# Side chains at a nanobody–acylphosphatase interface

The target, an acylphosphatase from Planctomycetia: MNMSEKIRVKAIYNGTVQGVGFRATTAMLAENAGVTGTVRNLPDGSVELVAEGWPGDVDAYLDRIAEQLRHRIDTVDLRRGPATDEFDRFRIAY

The starting binder, a 120-residue nanobody: EVQLVESGGGLVQPGGSLRLSCTTSTSISNLNIMGWYRQAPGKQRELVASITRGGSIKYADSMKGRFTISRDNARNTVFLEMNNLTTEDTAVYYCNAWRRPSPNYYRNYWGQGTQVTVSS

The site runs from a helical stretch of the target (A66, E67, R70, H71, R72), through the loop residue I73, into a strand (D74 to L78, and R80). The binder's CDR3 lies along that strand and pairs with its backbone, while binder I33, Y37, N96, W98 and W110 meet the helical stretch. Numbering is sequential along each chain and follows no antibody scheme.

Every structure and binding verdict here is computed, and none has been measured. Each trial makes one or more swaps in the binder and is compared with the current lead, meaning the best design up to that point.

## CDR1 and the strand-facing CDR3

Q: Binder L31, in CDR1, has no steady contact with the target. Does L31I compromise predicted binding relative to the starting design?

A: No, it is predicted to be an improvement, and this variant becomes the current lead. I31 makes no steady contact either, so the interface does not explain the gain. Isoleucine branches closer to the backbone than leucine and might influence the shape of the loop.

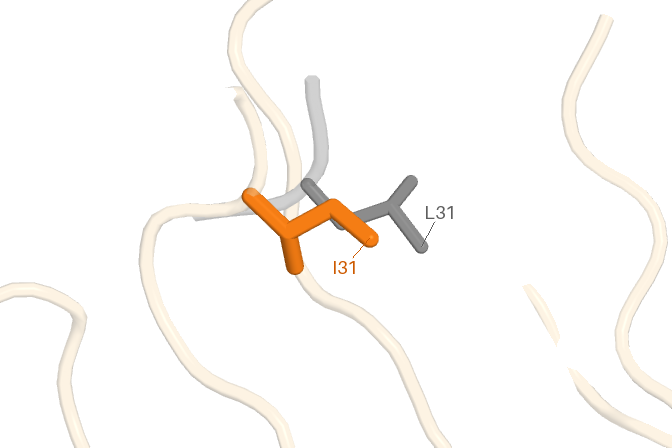
The L31I swap, with the old side chain in gray and the new in orange; target residues, blue in these close-ups, are too distant to appear here. Dashes in these pictures mark polar contacts in a single prediction; the description keeps to bonds found in a majority of the models.

Q: Binder Y106, in CDR3, forms a backbone-to-backbone hydrogen bond with target V76 and rests against V76 and L78. Is the Y106S variant predicted to outperform the current lead?

A: No, predicted performance is on par, and the lead keeps Y106. Serine preserves the hydrogen bond and the V76 contact but does not reach L78. The backbone bond needs no ring, and the L78 contact appears dispensable here.

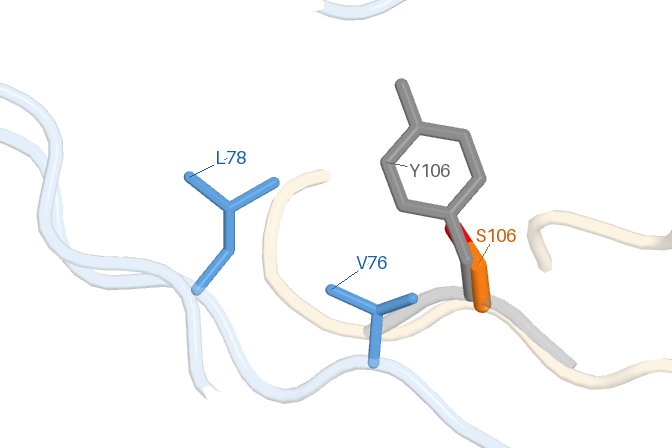
Y106S beside target V76 and L78.

Q: Binder N108, in CDR3, hydrogen-bonds to the backbone of target R70 and I73. It also lies against target D74 and pairs with it backbone to backbone. Does N108Y render the binder less effective in the prediction?

A: Yes, far less effective, and the swap is dropped. The variant has no reliable modelled placement on the target. Asparagine's short amide suits the backbone groups exposed where the helix ends, and a bulky tyrosine probably cannot make the same bonds.

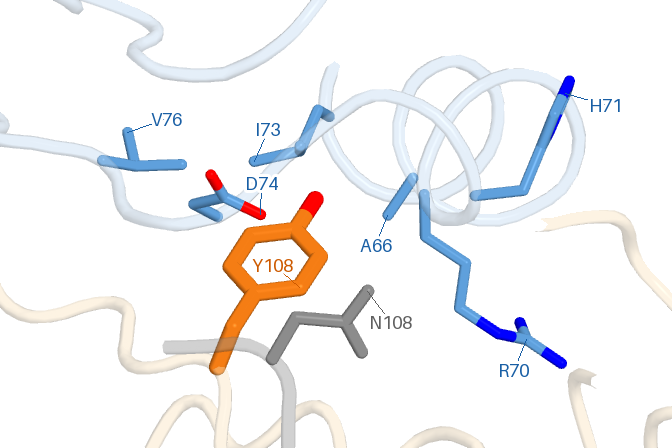
N108Y among target A66, R70, H71, I73, D74 and V76.

Q: Binder R100, in CDR3, holds its positive charge close to that of target R80. What does R100Q do to predicted complex formation?

A: Complex formation is predicted to be strongly favored, and R100Q joins L31I in the current lead. Q100 only grazes R80. Since glutamine is polar but uncharged, the gain most likely comes from removing the repulsion between two arginines.

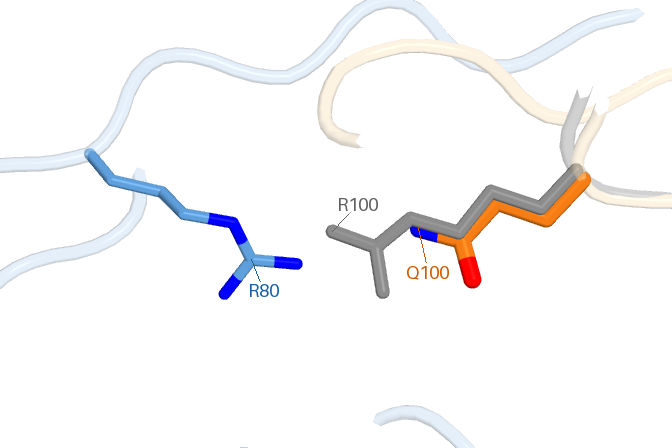
R100Q next to target R80.

Q: Binder N108 bonds to the backbone of target R70, I73 and D74. Is N108E expected to make this a weaker binder?

A: Yes, much weaker in the prediction, so N108 stays. No dependable complex emerges. Glutamate is longer than asparagine, and its charged side chain cannot donate hydrogen bonds to backbone carbonyls. It would also bring a negative charge near target D74.

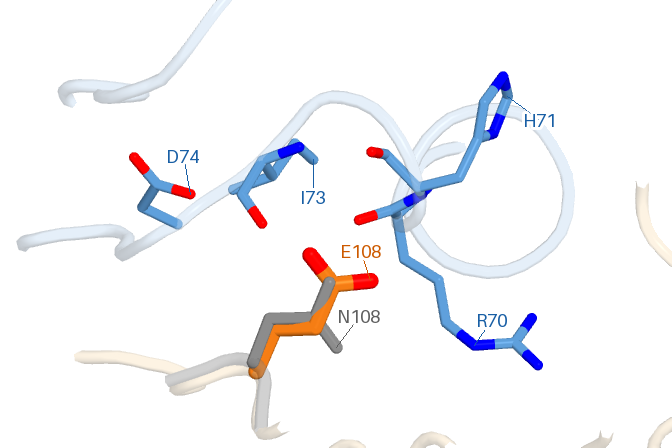
N108E laid onto the earlier design's pose, with target R70, H71, I73 and D74.

## The helix face and the adjoining strand

Q: Binder I33, in CDR1, leans on target R70, while binder Y106 pairs with target V76 and covers V76 and L78. Does I33M/Y106N compromise predicted binding?

A: Yes, severely, and neither swap is kept. M33 touches both E67 and R70, and N106 retains its bond and contact with V76 but loses L78. Serine lost L78 with no penalty, so these contacts do not account for the drop, and it cannot be assigned to either swap.

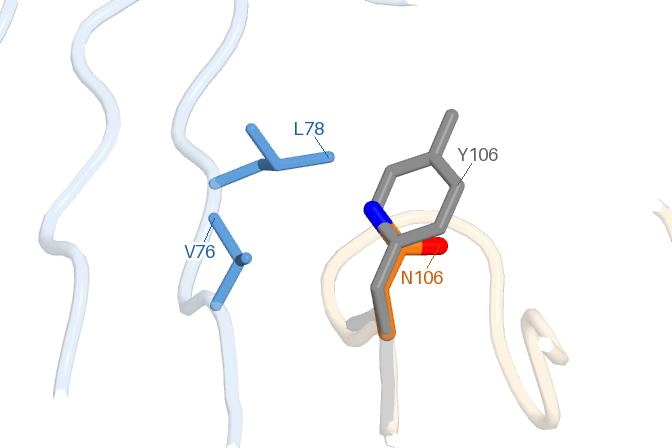
The Y106N swap from this pair, with target V76 and L78.

Q: Binder K58, in CDR2, just brushes target E67. Is the K58R variant predicted to outperform the current lead?

A: No, the two are predicted to be about level, and K58 remains. R58 gains a hydrogen bond to the backbone of E67. An exposed bond at the rim of an interface competes with water, which may be why it adds nothing evident.

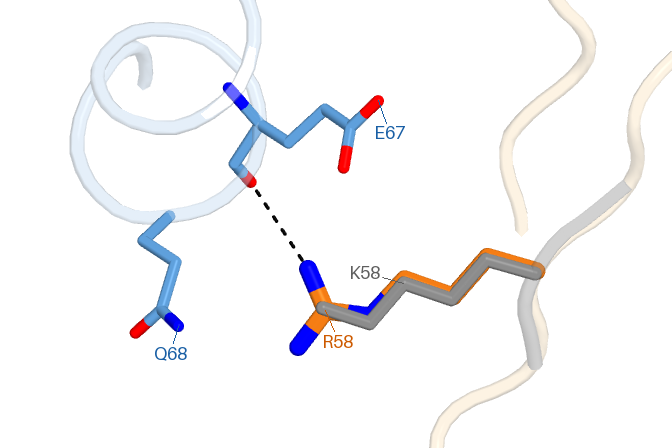
K58R near target E67 and Q68.

Q: Binder S50, in CDR2, makes glancing contact with target R70, and binder N108 bonds to the target backbone just beyond it. Does S50G/N108Y render the binder less effective in the prediction?

A: Yes, far less effective, and the lead is unchanged. The modelled placement is too uncertain to give contacts. N108Y had the same effect alone in an earlier lead, so it is probably sufficient to explain this result. Glycine at 50 does not rescue it, and its own effect is unknown.

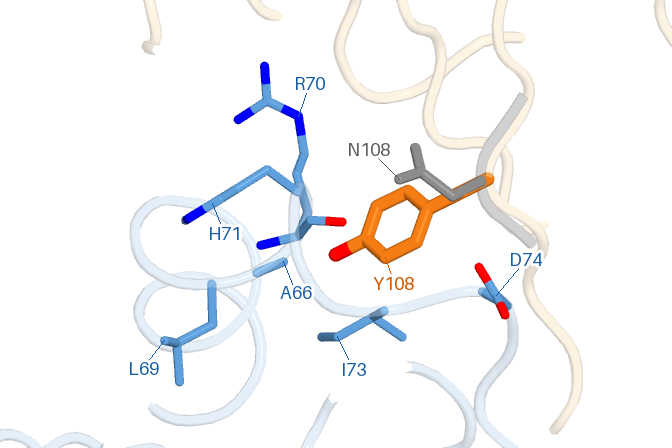
N108Y from this pair, laid onto the earlier design's pose beside target A66, L69, R70, H71, I73 and D74.

Q: The ring of binder Y106 lies over target V76 and L78. What does Y106F do to predicted complex formation?

A: It is predicted to leave complex formation essentially unaffected, and the lead retains tyrosine. F106 keeps both contacts and the backbone bond to V76. Phenylalanine lacks only the hydroxyl, which therefore seems to contribute little against these two nonpolar side chains.

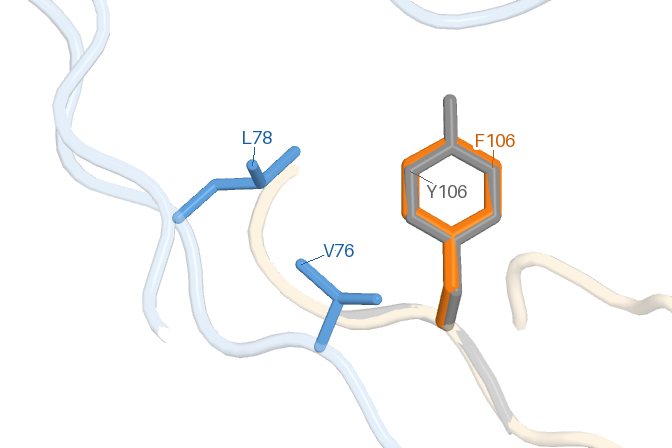
Y106F over target V76 and L78.

Q: Binder I33 sits against target R70, and binder Y106 against target V76 and L78. Is I33Q/Y106R expected to make this a weaker binder?

A: Yes, a far weaker one in the prediction, and both swaps are discarded. The variant finds no trustworthy position on the target. Glutamine puts a polar group where a hydrocarbon met R70, and arginine puts a charge over a nonpolar patch. Either could be harmful, and this trial cannot separate them.

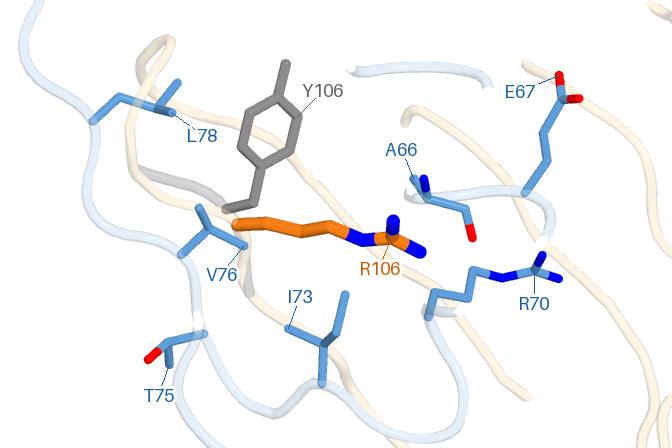
Y106R from this pair, laid onto the earlier design's pose with target A66, E67, R70, I73, T75, V76 and L78.

## Along the CDR3 pairing

Q: Binder N104 touches target L78 and pairs with its backbone. At the other end of the paired stretch, binder N108 bonds to target R70, I73 and D74. Does N104R/N108Q compromise predicted binding?

A: Yes, heavily, and the lead stands. No well-defined complex is predicted. Glutamine keeps the amide but extends it by one carbon, perhaps too far for the backbone bonds. That would fit the earlier swaps at 108, although R104, a new positive charge on the part of the loop toward target R80, could also be responsible.

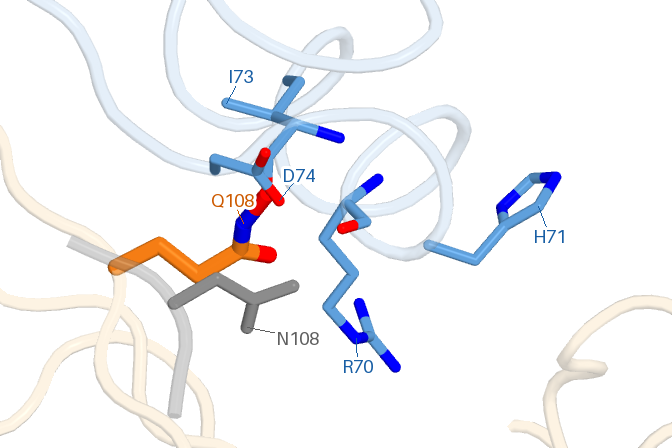
N108Q from this pair, with target R70, H71, I73 and D74.

Q: In CDR3, binder N96 hydrogen-bonds to target R70, and binder Y105 lies across target T75 and D77. Is the N96T/Y105D variant predicted to outperform the current lead?

A: No, it is predicted to underperform by a wide margin and is set aside. Its arrangement on the target is unresolved. Threonine may be too short to reach R70, while aspartate removes a broad ring and sets a negative charge beside D77. Neither explanation is tested separately.

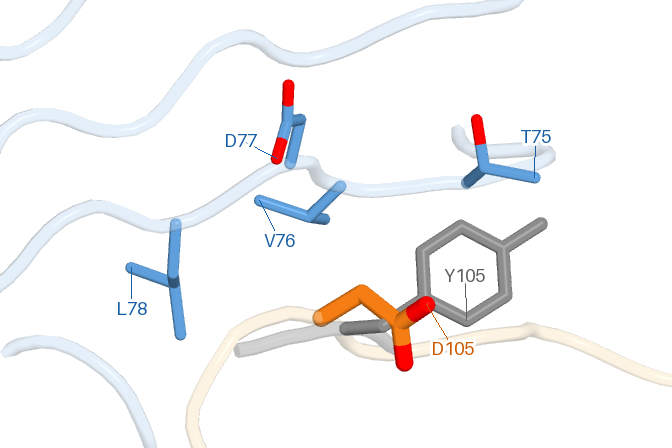
Y105D from this pair, facing target T75, V76, D77 and L78.

Q: Binder P103, in CDR3, skims target L78 and R80, while binder N108 bonds to the backbone at the end of the target helix. Does P103E/N108R render the binder less effective in the prediction?

A: Yes, much less effective, so neither swap is carried forward. There is no credible modelled complex to inspect. Glutamate might attract R80, but losing proline could loosen the loop. Arginine is much longer than asparagine and would approach the positive R70 and R72 of the target. The result fits a need for asparagine at 108 without isolating it.

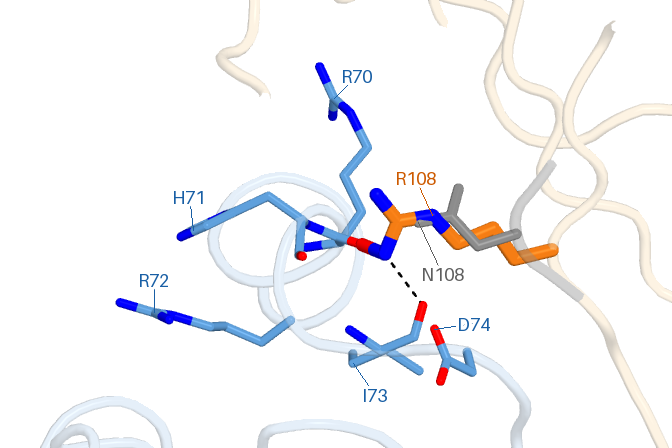
N108R from this pair, near target R70, H71, R72, I73 and D74.

Q: Binder T52, in CDR2, has no consistent target contact, and binder R107, in CDR3, rests on target T75. What does T52N/R107K do to predicted complex formation?

A: Complex formation is predicted to be favored, and both swaps enter the current lead alongside L31I and R100Q. N52 still has no consistent contact, and K107 still rests on T75, preserving a positive charge near target D74. These contacts do not explain the gain, and neither swap can claim it alone.

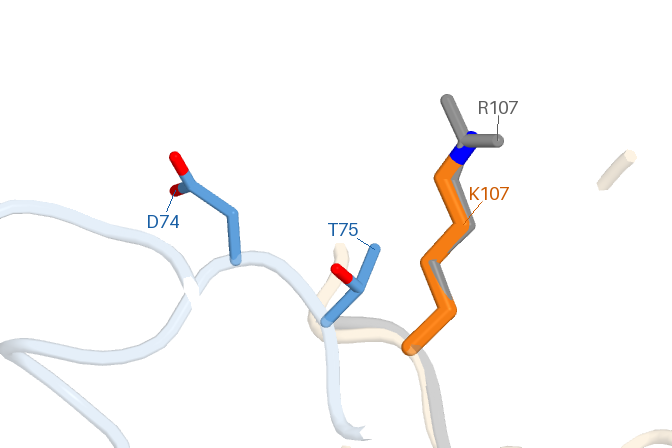
R107K from this pair, beside target D74 and T75.

## Packing between helix and strand

Q: Binder Y106 still pairs with target V76 and covers V76 and L78. Is Y106H expected to make this a weaker binder?

A: Yes, far weaker in the prediction, and tyrosine stays. H106 keeps the bond and contact with V76 but loses L78. Elsewhere, binder I33 loses a contact with target E67 that it makes in the current lead. Serine also gave up L78 and was tolerated in an earlier lead, so neither that loss nor polarity alone is a sufficient explanation. The change at I33 hints at a small shift of the whole binder.

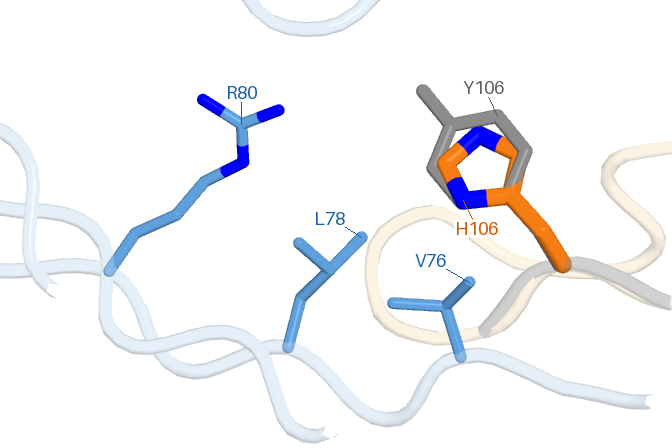
Y106H with target V76, L78 and R80.

Q: Binder S50 lightly touches target R70, and binder Y106 spans target V76 and L78. Does S50T/Y106V compromise predicted binding?

A: Yes, predicted binding declines, and the pair is not kept. T50 remains marginal to R70, while V106 holds on to V76 but not L78. Binder Y37 gains a hydrogen bond to R70, yet binder I33 comes away from E67 and R70, and binder N104 stops packing against L78. The two branched side chains may reseat the binder at a net cost, though their separate roles are unknown.

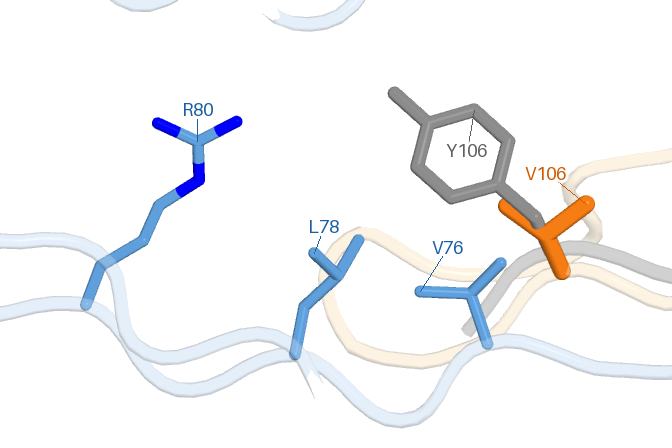
Y106V from this pair, with target V76, L78 and R80.

Q: Binder W98, in CDR3, fits against target A66, R70, I73 and V76. Is the W98L variant predicted to outperform the current lead?

A: No, it is predicted to fall far short, and W98 is retained. Leucine reaches only A66. Tryptophan's broad double ring bridges helix, loop and strand, so size and shape probably matter here as well as hydrophobicity.

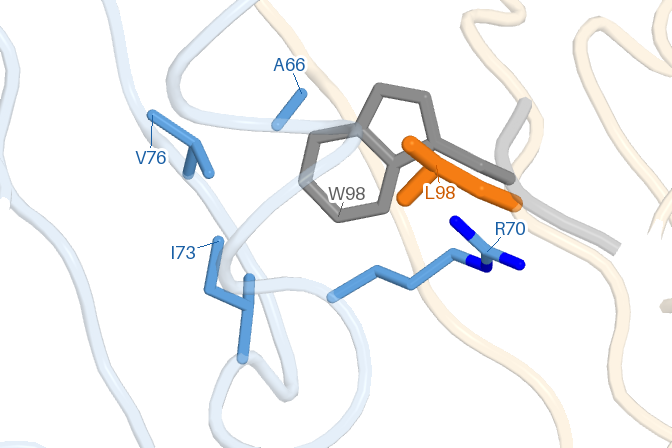
W98L among target A66, R70, I73 and V76.

Q: Binder I33 contacts target E67 and R70, and binder N104 touches target L78 and pairs with its backbone. Does I33Y/N104F render the binder less effective in the prediction?

A: Yes, less effective, and the lead is unchanged. Y33 keeps E67 and R70 and extends to target D63, which it touches and hydrogen-bonds. F104 keeps the backbone bond but no longer packs against L78, and binder Y105 loses target D77. Looser packing along the strand may outweigh the gain on the helix, but neither swap is isolated.

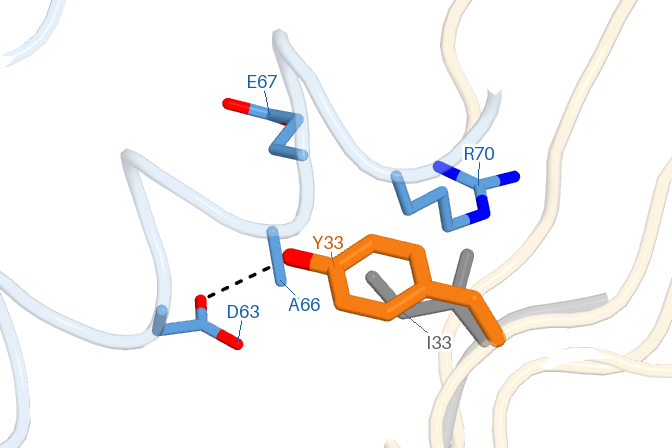
I33Y from this pair, with target D63, A66, E67 and R70.

## What this target wants from a binder

The best design overall is L31I/T52N/R100Q/R107K. It is predicted to bind far better than the starting nanobody, with a confidently modelled interface.

Its sequence: EVQLVESGGGLVQPGGSLRLSCTTSTSISNINIMGWYRQAPGKQRELVASINRGGSIKYADSMKGRFTISRDNARNTVFLEMNNLTTEDTAVYYCNAWRQPSPNYYKNYWGQGTQVTVSS

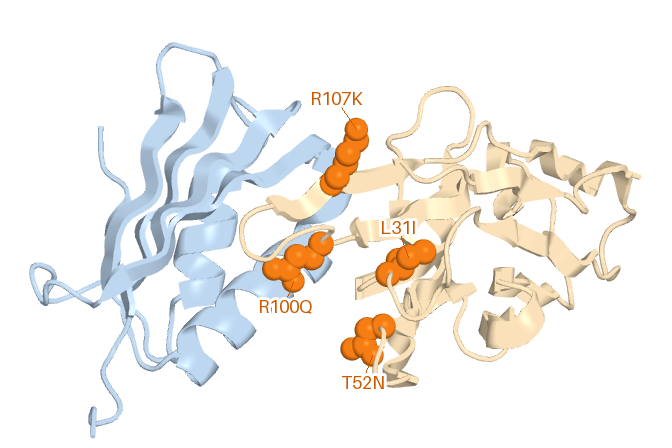
The whole final complex, with the target in pale blue, the binder in pale orange and the side chains that differ from the start as orange spheres.

The predictions favor a CDR3 that pairs with the target strand, joining binder 104, 106 and 108 to the backbone of target L78, V76 and D74. Two binder side chains have the clearest support. Position 98 favors tryptophan, large enough to span target A66, R70, I73 and V76. Position 108 favors asparagine, whose short amide bonds to the backbone of target R70 and I73. Every variant that replaced it fared far worse.

Binder position 106 accepts tyrosine, phenylalanine or serine but not histidine, a pattern with no simple size rule. Around target R70 and H71, the best design retains I33, Y37, N96 and W110, and along the strand it has N104, Y105 and K107. None of these was changed alone, so their individual needs are less certain.

The predictions favor neutral glutamine over arginine at binder 100, opposite target R80. They also favor I31 and the N52/K107 pair, for reasons the contacts do not reveal. They weigh against placing a positive charge beside target R80, shrinking binder W98, lengthening binder N108, and counting on an extra peripheral hydrogen bond to strengthen binding.